The target was the glycine cleavage system H protein.

Target sequence: MTKSAEELTFLDNIHYYKEHTWAMVEGNQLKIGITDFAQDNLGNIIFVELPNAGESFDKGEEFGQAESAKTVSALYMPISGEIIDVNNQLEDAPQNVNEDPYGTGWMIIVKPNNISEVSELLTKEEYINLINQ

Starting nanobody, numbered sequentially rather than by an antibody scheme: QVQLQESGGGLVQAGGSLRLSCAASGSISGINAMGWYRQAPGKQRELVAAIRSRGGTYYANSVKGRFTISRDNAANTVYLQMNSLKPEDTAVYYCNVIRFIGFLNKDSYWGQGTQVTVSS

Backbone model:
């Protein structure tokens, strides 16, 4: 049973993508993970596959996968850029994505090709409207 | 659409080897998982082995140590090396490809199947 939007956590100061990744601007880089909505819909995550530092991806491109007991899903780039770091803790503790999706559940750090692409991402309110249909 | 071309099946004596291959063509963007299922007469189709684009593999317990899956990403082709074949490996083997099309959304494509028969 998935939670309603009122039961989920959303942060004001981050950006959201339609395929349910979030992007937090940190200087010239972006920290990326999946939203509380996405982790709730996946269920208990048992495995996360992430790219290697040095790989580049276009906006909307698959950068990884998350697997739960229920299902598996691709994870999508909210912005074009190069991977500069990955959260290796998720290899041993994938449940961090469920428990703290915006904190210890972060997935990748990206150097964007063009930081202005961030303006194309959704605000908190726009994202909540998206998931409520 | 993804089209799958399977090859490599046939008749082999117990203890022998076969190598299956499956080439994907068409709308190949977004292909992530490739693998093999098998179905013996009167049985349900079962997953034999799978490989992700980044190299992660899965094997059914009944084939571990005997079968090896590999892929050539440039050719969009998956291979199943089947060694030490047993009569219980007799089945139609189907190539399967998973194409991700969005969060929690995927399409699944199947080959026509190739017969593997292991005689005792």

All structures and effects on binding described here were computational predictions, and none was measured.

The first variant was R52L/F100G. In the binder's CDR2, R52 lay against target F47 and formed a salt bridge with target E67, while F100 in CDR3 rested on target Q65, V72 and A74. The variant was dropped, as it was predicted to bind worse. It could not be placed reliably on the target. Losing the charge pair, the ring or both may have been responsible.

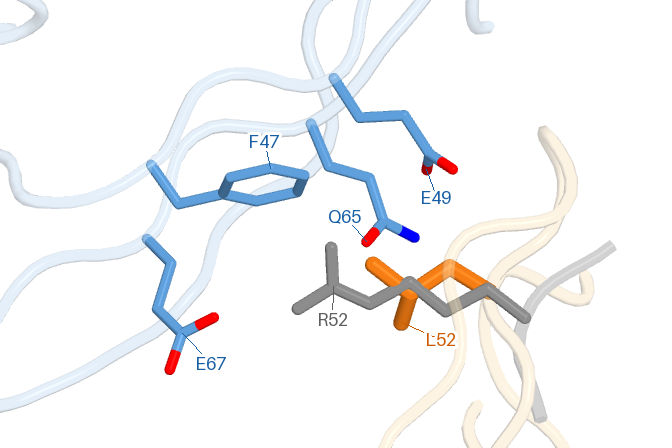
R52L, with the old side chain in gray, the new one in orange and target F47, E49, Q65 and E67 in blue. Dashes in these pictures mark polar contacts in a single prediction; a bond that most other predictions lack is treated as absent in the text.

F100S/L104I replaced the same ring together with binder L104, which touched target N41, L42 and S73 and made a backbone hydrogen bond to S73. The variant behaved as a compromised binder in the model. Its position was uncertain, but serine probably covered too little surface, and the branching of isoleucine may have disturbed the loop.

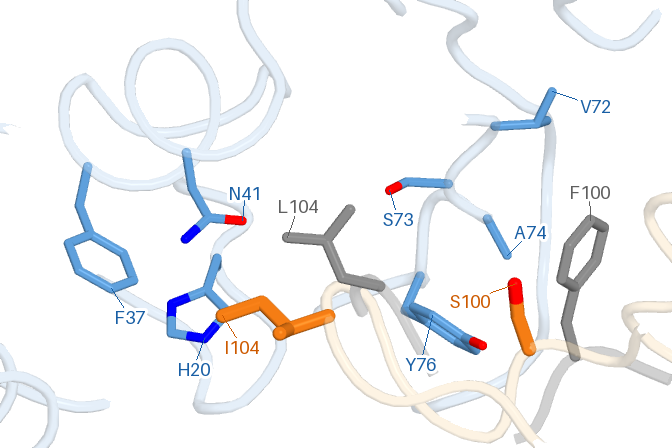
F100S/L104I near target H20, N41, V72, S73 and A74.

R52I/L104E changed the binder residues that met target F47 and E67 at one patch and target N41, L42 and S73 at another. With these replacements, the nanobody was expected to bind worse. No dependable binding arrangement emerged. Plausible costs were the lost salt bridge and a charge placed beside the nonpolar target L42.

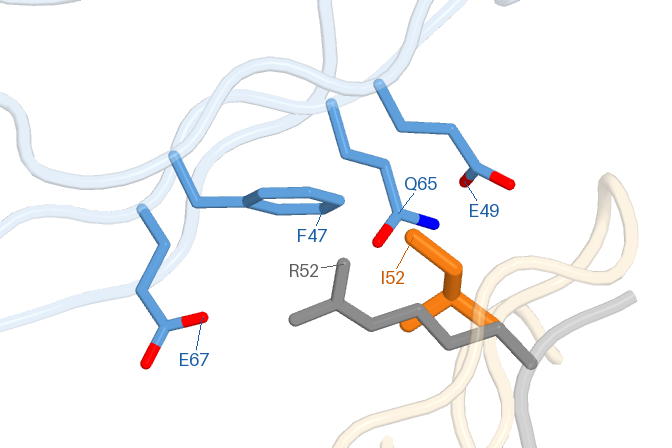
R52I beside target F47, E49, Q65 and E67.

G30P replaced a CDR1 glycine that had no lasting contact with the target. This variant was a keeper, predicted to bind better, and became the parent sequence. Proline made no regular contact either, but the backbone of binder G56 gained a hydrogen bond to target E49, and binder F100 now also reached target S73. Proline restricts backbone motion, so it may have helped indirectly by settling the loops.

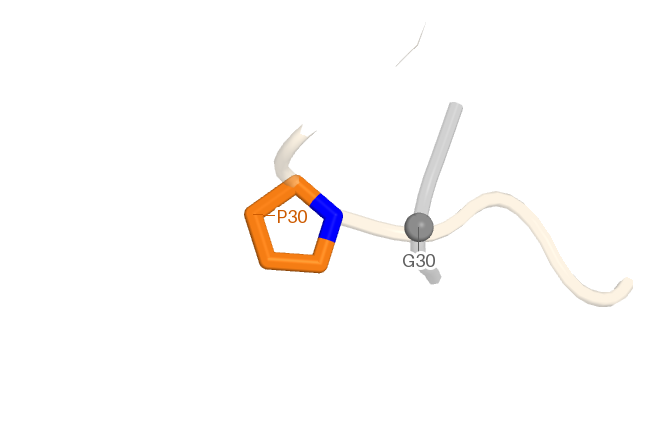
G30P, with the old binder overlaid on the new pose and no target residue near enough to draw.

F100L exchanged the ring lying across target Q65, V72, S73 and A74 for an aliphatic side chain. In the prediction it behaved as a severely compromised binder. The model found no convincing placement, which suggested that hydrophobicity alone could not substitute for the shape of phenylalanine.

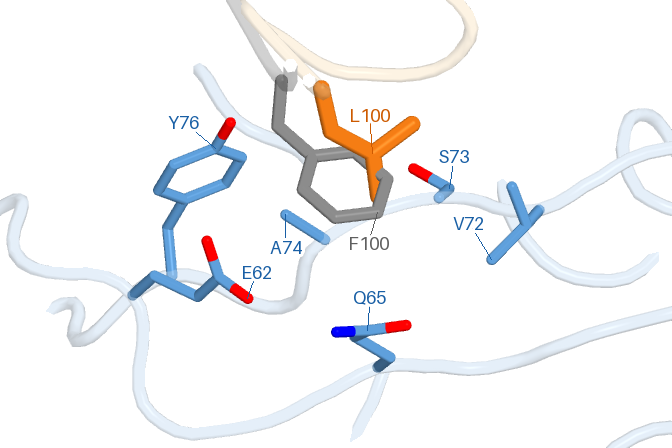
F100L among target Q65, V72, S73 and A74.

R54K/T57L altered CDR2, where R54 paired with target E55 and leaned on target F57, and T57 had no consistent partner. Once both replacements were made, computed binding was worse. The new contacts could not be established. Lysine kept the charge but may have lacked arginine's reach, or leucine may have unsettled the loop.

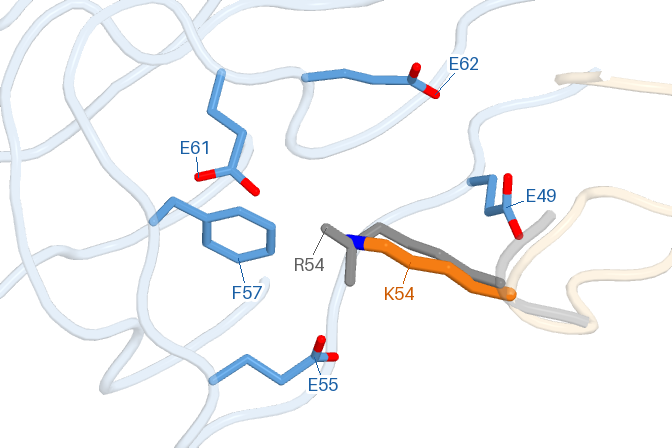
R54K near target E49, E55 and F57.

F100Y added a hydroxyl to the binder ring that covered target Q65, V72, S73 and A74. The variant was dropped, with far worse predicted binding. There was no trustworthy complex to explain why, though the site may have accommodated the longer, more polar ring poorly.

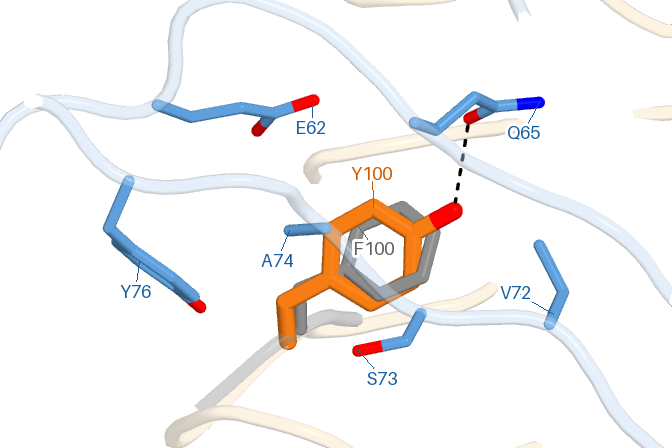
F100Y among target E62, Q65, V72, S73 and A74.

G55V/F100R replaced that phenylalanine along with CDR2 G55, which only grazed target E49. The variant was modelled as a much poorer binder. Its docking remained unresolved. Arginine probably suited the patch around target V72 and A74 badly, although valine could also have strained a backbone that relied on glycine.

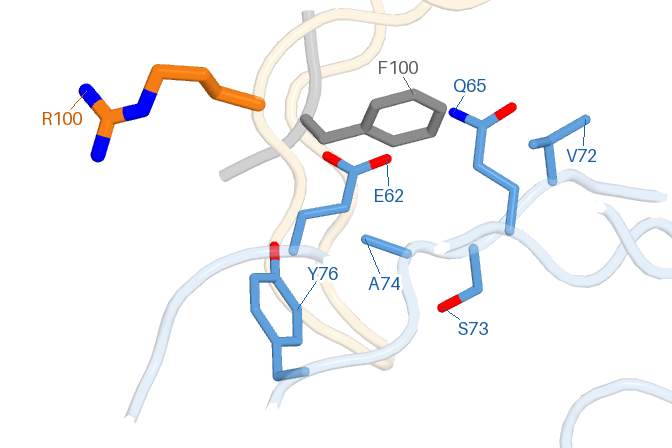
F100R beside target Q65, V72, S73 and A74.

A33R/R52Y changed CDR1 A33, in marginal contact with target Q65, and binder R52, which in the parent sequence touched target F47, E49 and Q65 and paired with target E67. With this pair in place, the nanobody was predicted to bind far better, and it became the parent sequence. R33 took over the salt bridge to E67 and touched target V72. Y52 lay against all four of the old arginine's partners and hydrogen-bonded to E67. Binder L47 also reached E67, and binder Y58 met target I46 and F47. The replacements seemed to divide the work between charge and packing, but neither was tested alone.

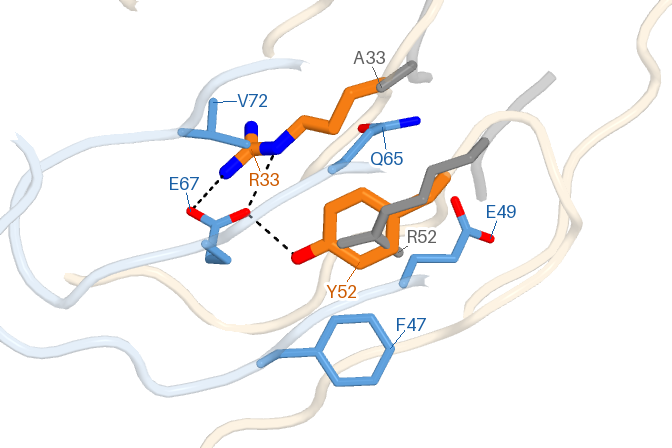
A33R/R52Y with target F47, E49, Q65, E67 and V72.

G56S gave a side chain to the CDR2 glycine whose backbone bonded to target E49. The variant brought no predicted gain or loss, and the parent sequence was retained. Serine kept that bond, added another to E49 and nestled against target F47 and E49. Binder G55 lost its own backbone bond to E49, which may have cancelled the benefit.

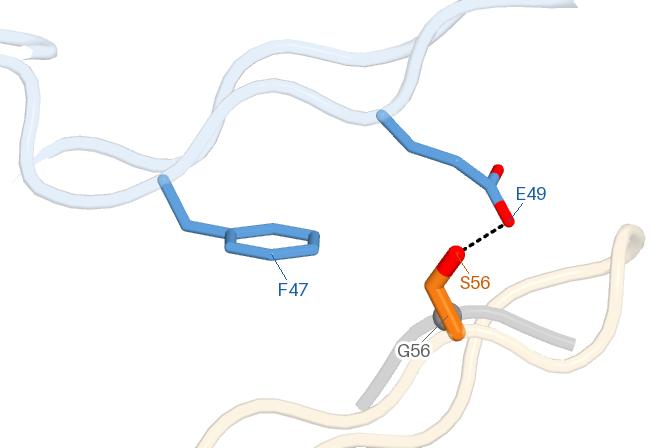
G56S beside target F47 and E49.

I101L changed a CDR3 residue that only brushed target Y76. In the model, the variant behaved as a binder about equivalent to the parent sequence, and it was not carried forward. Leucine's contact with Y76 was just as faint, so the two isomers probably looked alike to the target.

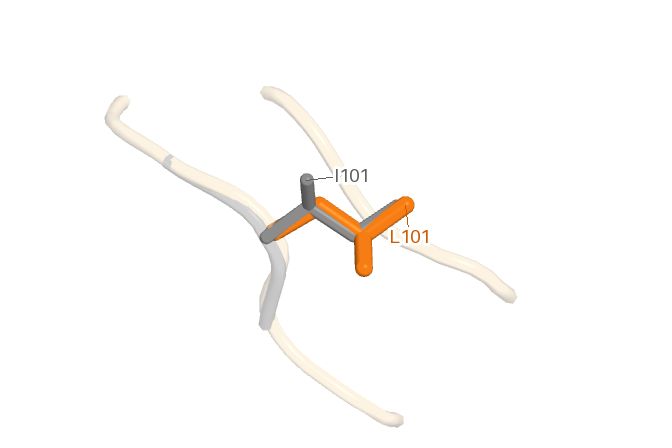
I101L, with no target residue close enough to be shown.

R33W/F100Y replaced the binder arginine that engaged target E67 and V72, and the phenylalanine over target Q65, V72, S73 and A74. With both changed, binding was expected to be far worse. W33 still touched V72 but made no salt bridge. Y100 kept the old contacts, reached target E62 and hydrogen-bonded to Q65, while binder S53 lost its bond to Q65. The missing charge probably hurt, but F100Y alone had been damaging in an earlier parent sequence, so either could have contributed.

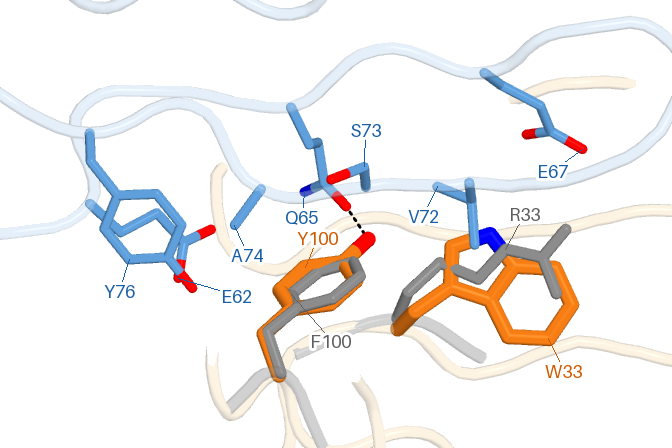
R33W/F100Y with target E62, Q65, E67 and V72.

N32G/Y52L altered CDR1 N32, which hydrogen-bonded to target E62 and through its backbone to target Q65, and binder Y52, which spanned target F47, E49, Q65 and E67. The variant was dropped because predicted binding was far worse. G32 kept only the backbone bond, and L52 touched only E49 and Q65. Binder L47, S53 and R54 also lost interactions with target E67, Q65 and E49, respectively. The smaller residues appeared to loosen the surrounding network.

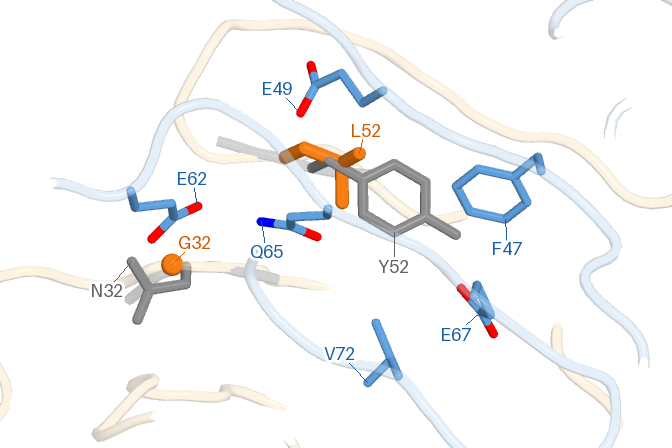
N32G/Y52L with target F47, E49, E62, Q65 and E67.

S53G/G56S removed the CDR2 serine that bonded to target Q65 and put a serine where the binder backbone bonded to target E49. The variant behaved as an improved binder in the prediction and became the parent sequence. G53 made a backbone hydrogen bond to E49, and S56 repeated its earlier contacts with target F47 and E49, this time without costing binder G55 its bond. Since G56S alone had been neutral, the gain seemed to require S53G, by itself or in combination. Glycine may have let the loop curl around E49.

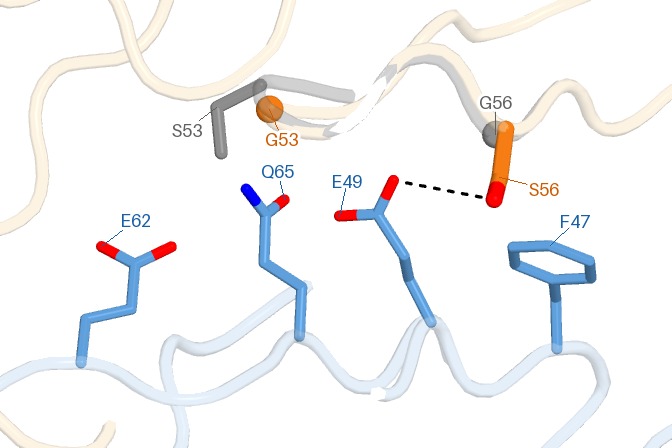
S53G/G56S near target F47, E49, E62 and Q65.

F103V shortened a CDR3 residue that sat against target H20, A38, L42 and S73, with a backbone bond to target E19. With valine there, the nanobody was predicted to bind worse. V103 touched target E19, H20 and Y76, and its backbone bonded to S73. Binder I98 gained contact with target V72, but binder G102 lost its bond to Y76, and binder L104 lost its contact with L42 and its bond to S73. The large ring had probably held CDR3 in position against the target helix.

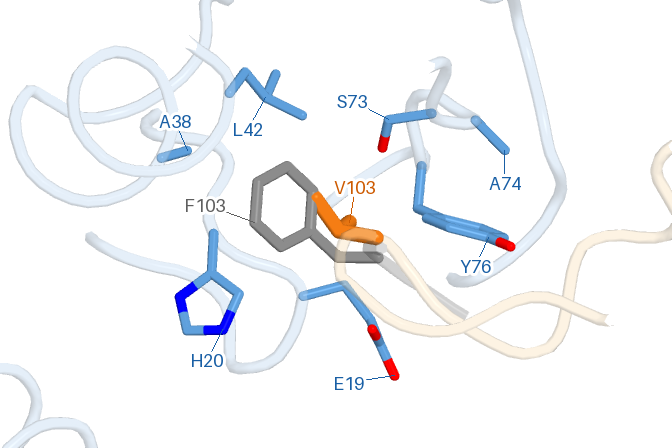
F103V among target E19, H20, A38, L42, S73 and Y76.

The best design overall carried G30P/A33R/R52Y/S53G/G56S. It had a confidently modelled interface and was predicted to bind far better than the starting nanobody.

Final sequence: QVQLQESGGGLVQAGGSLRLSCAASGSISPINRMGWYRQAPGKQRELVAAIYGRGSTYYANSVKGRFTISRDNAANTVYLQMNSLKPEDTAVYYCNVIRFIGFLNKDSYWGQGTQVTVSS

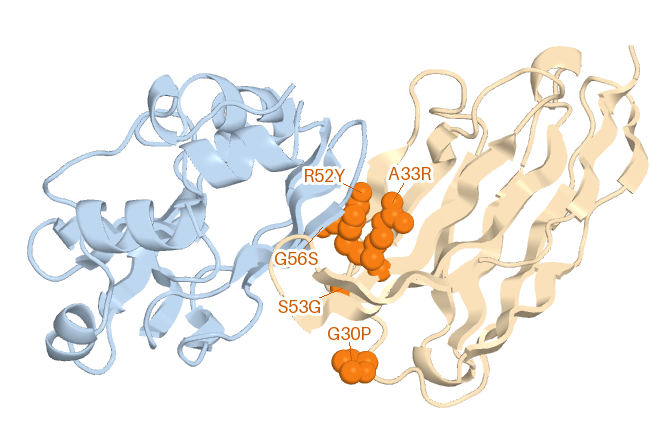
The final complex, with the target in pale blue, the binder in pale orange and side chains that differ from the start as orange spheres.

The predictions favored a binder with a hydrophobic CDR3: F100 across target Q65 and V72 to A74, and F103 and L104 against the helix bearing target L42. In the other loops, they favored positive R33 together with aromatic, hydrogen-bonding Y52 around target E67 and F47, and R54 facing target E55. Small residues at binder positions 53, 55 and 56 suited backbone bonding to target E49, and proline at binder position 30 helped without steady contact of its own.

The replacements to avoid were those at binder F100, where even leucine and tyrosine were strongly disfavored, and shrinking F103 to valine. Variants that left target E67 without a positive partner also fared worse in the predictions, though each carried a second replacement. Extra contacts at one position did not reliably improve predicted binding when neighboring residues lost theirs.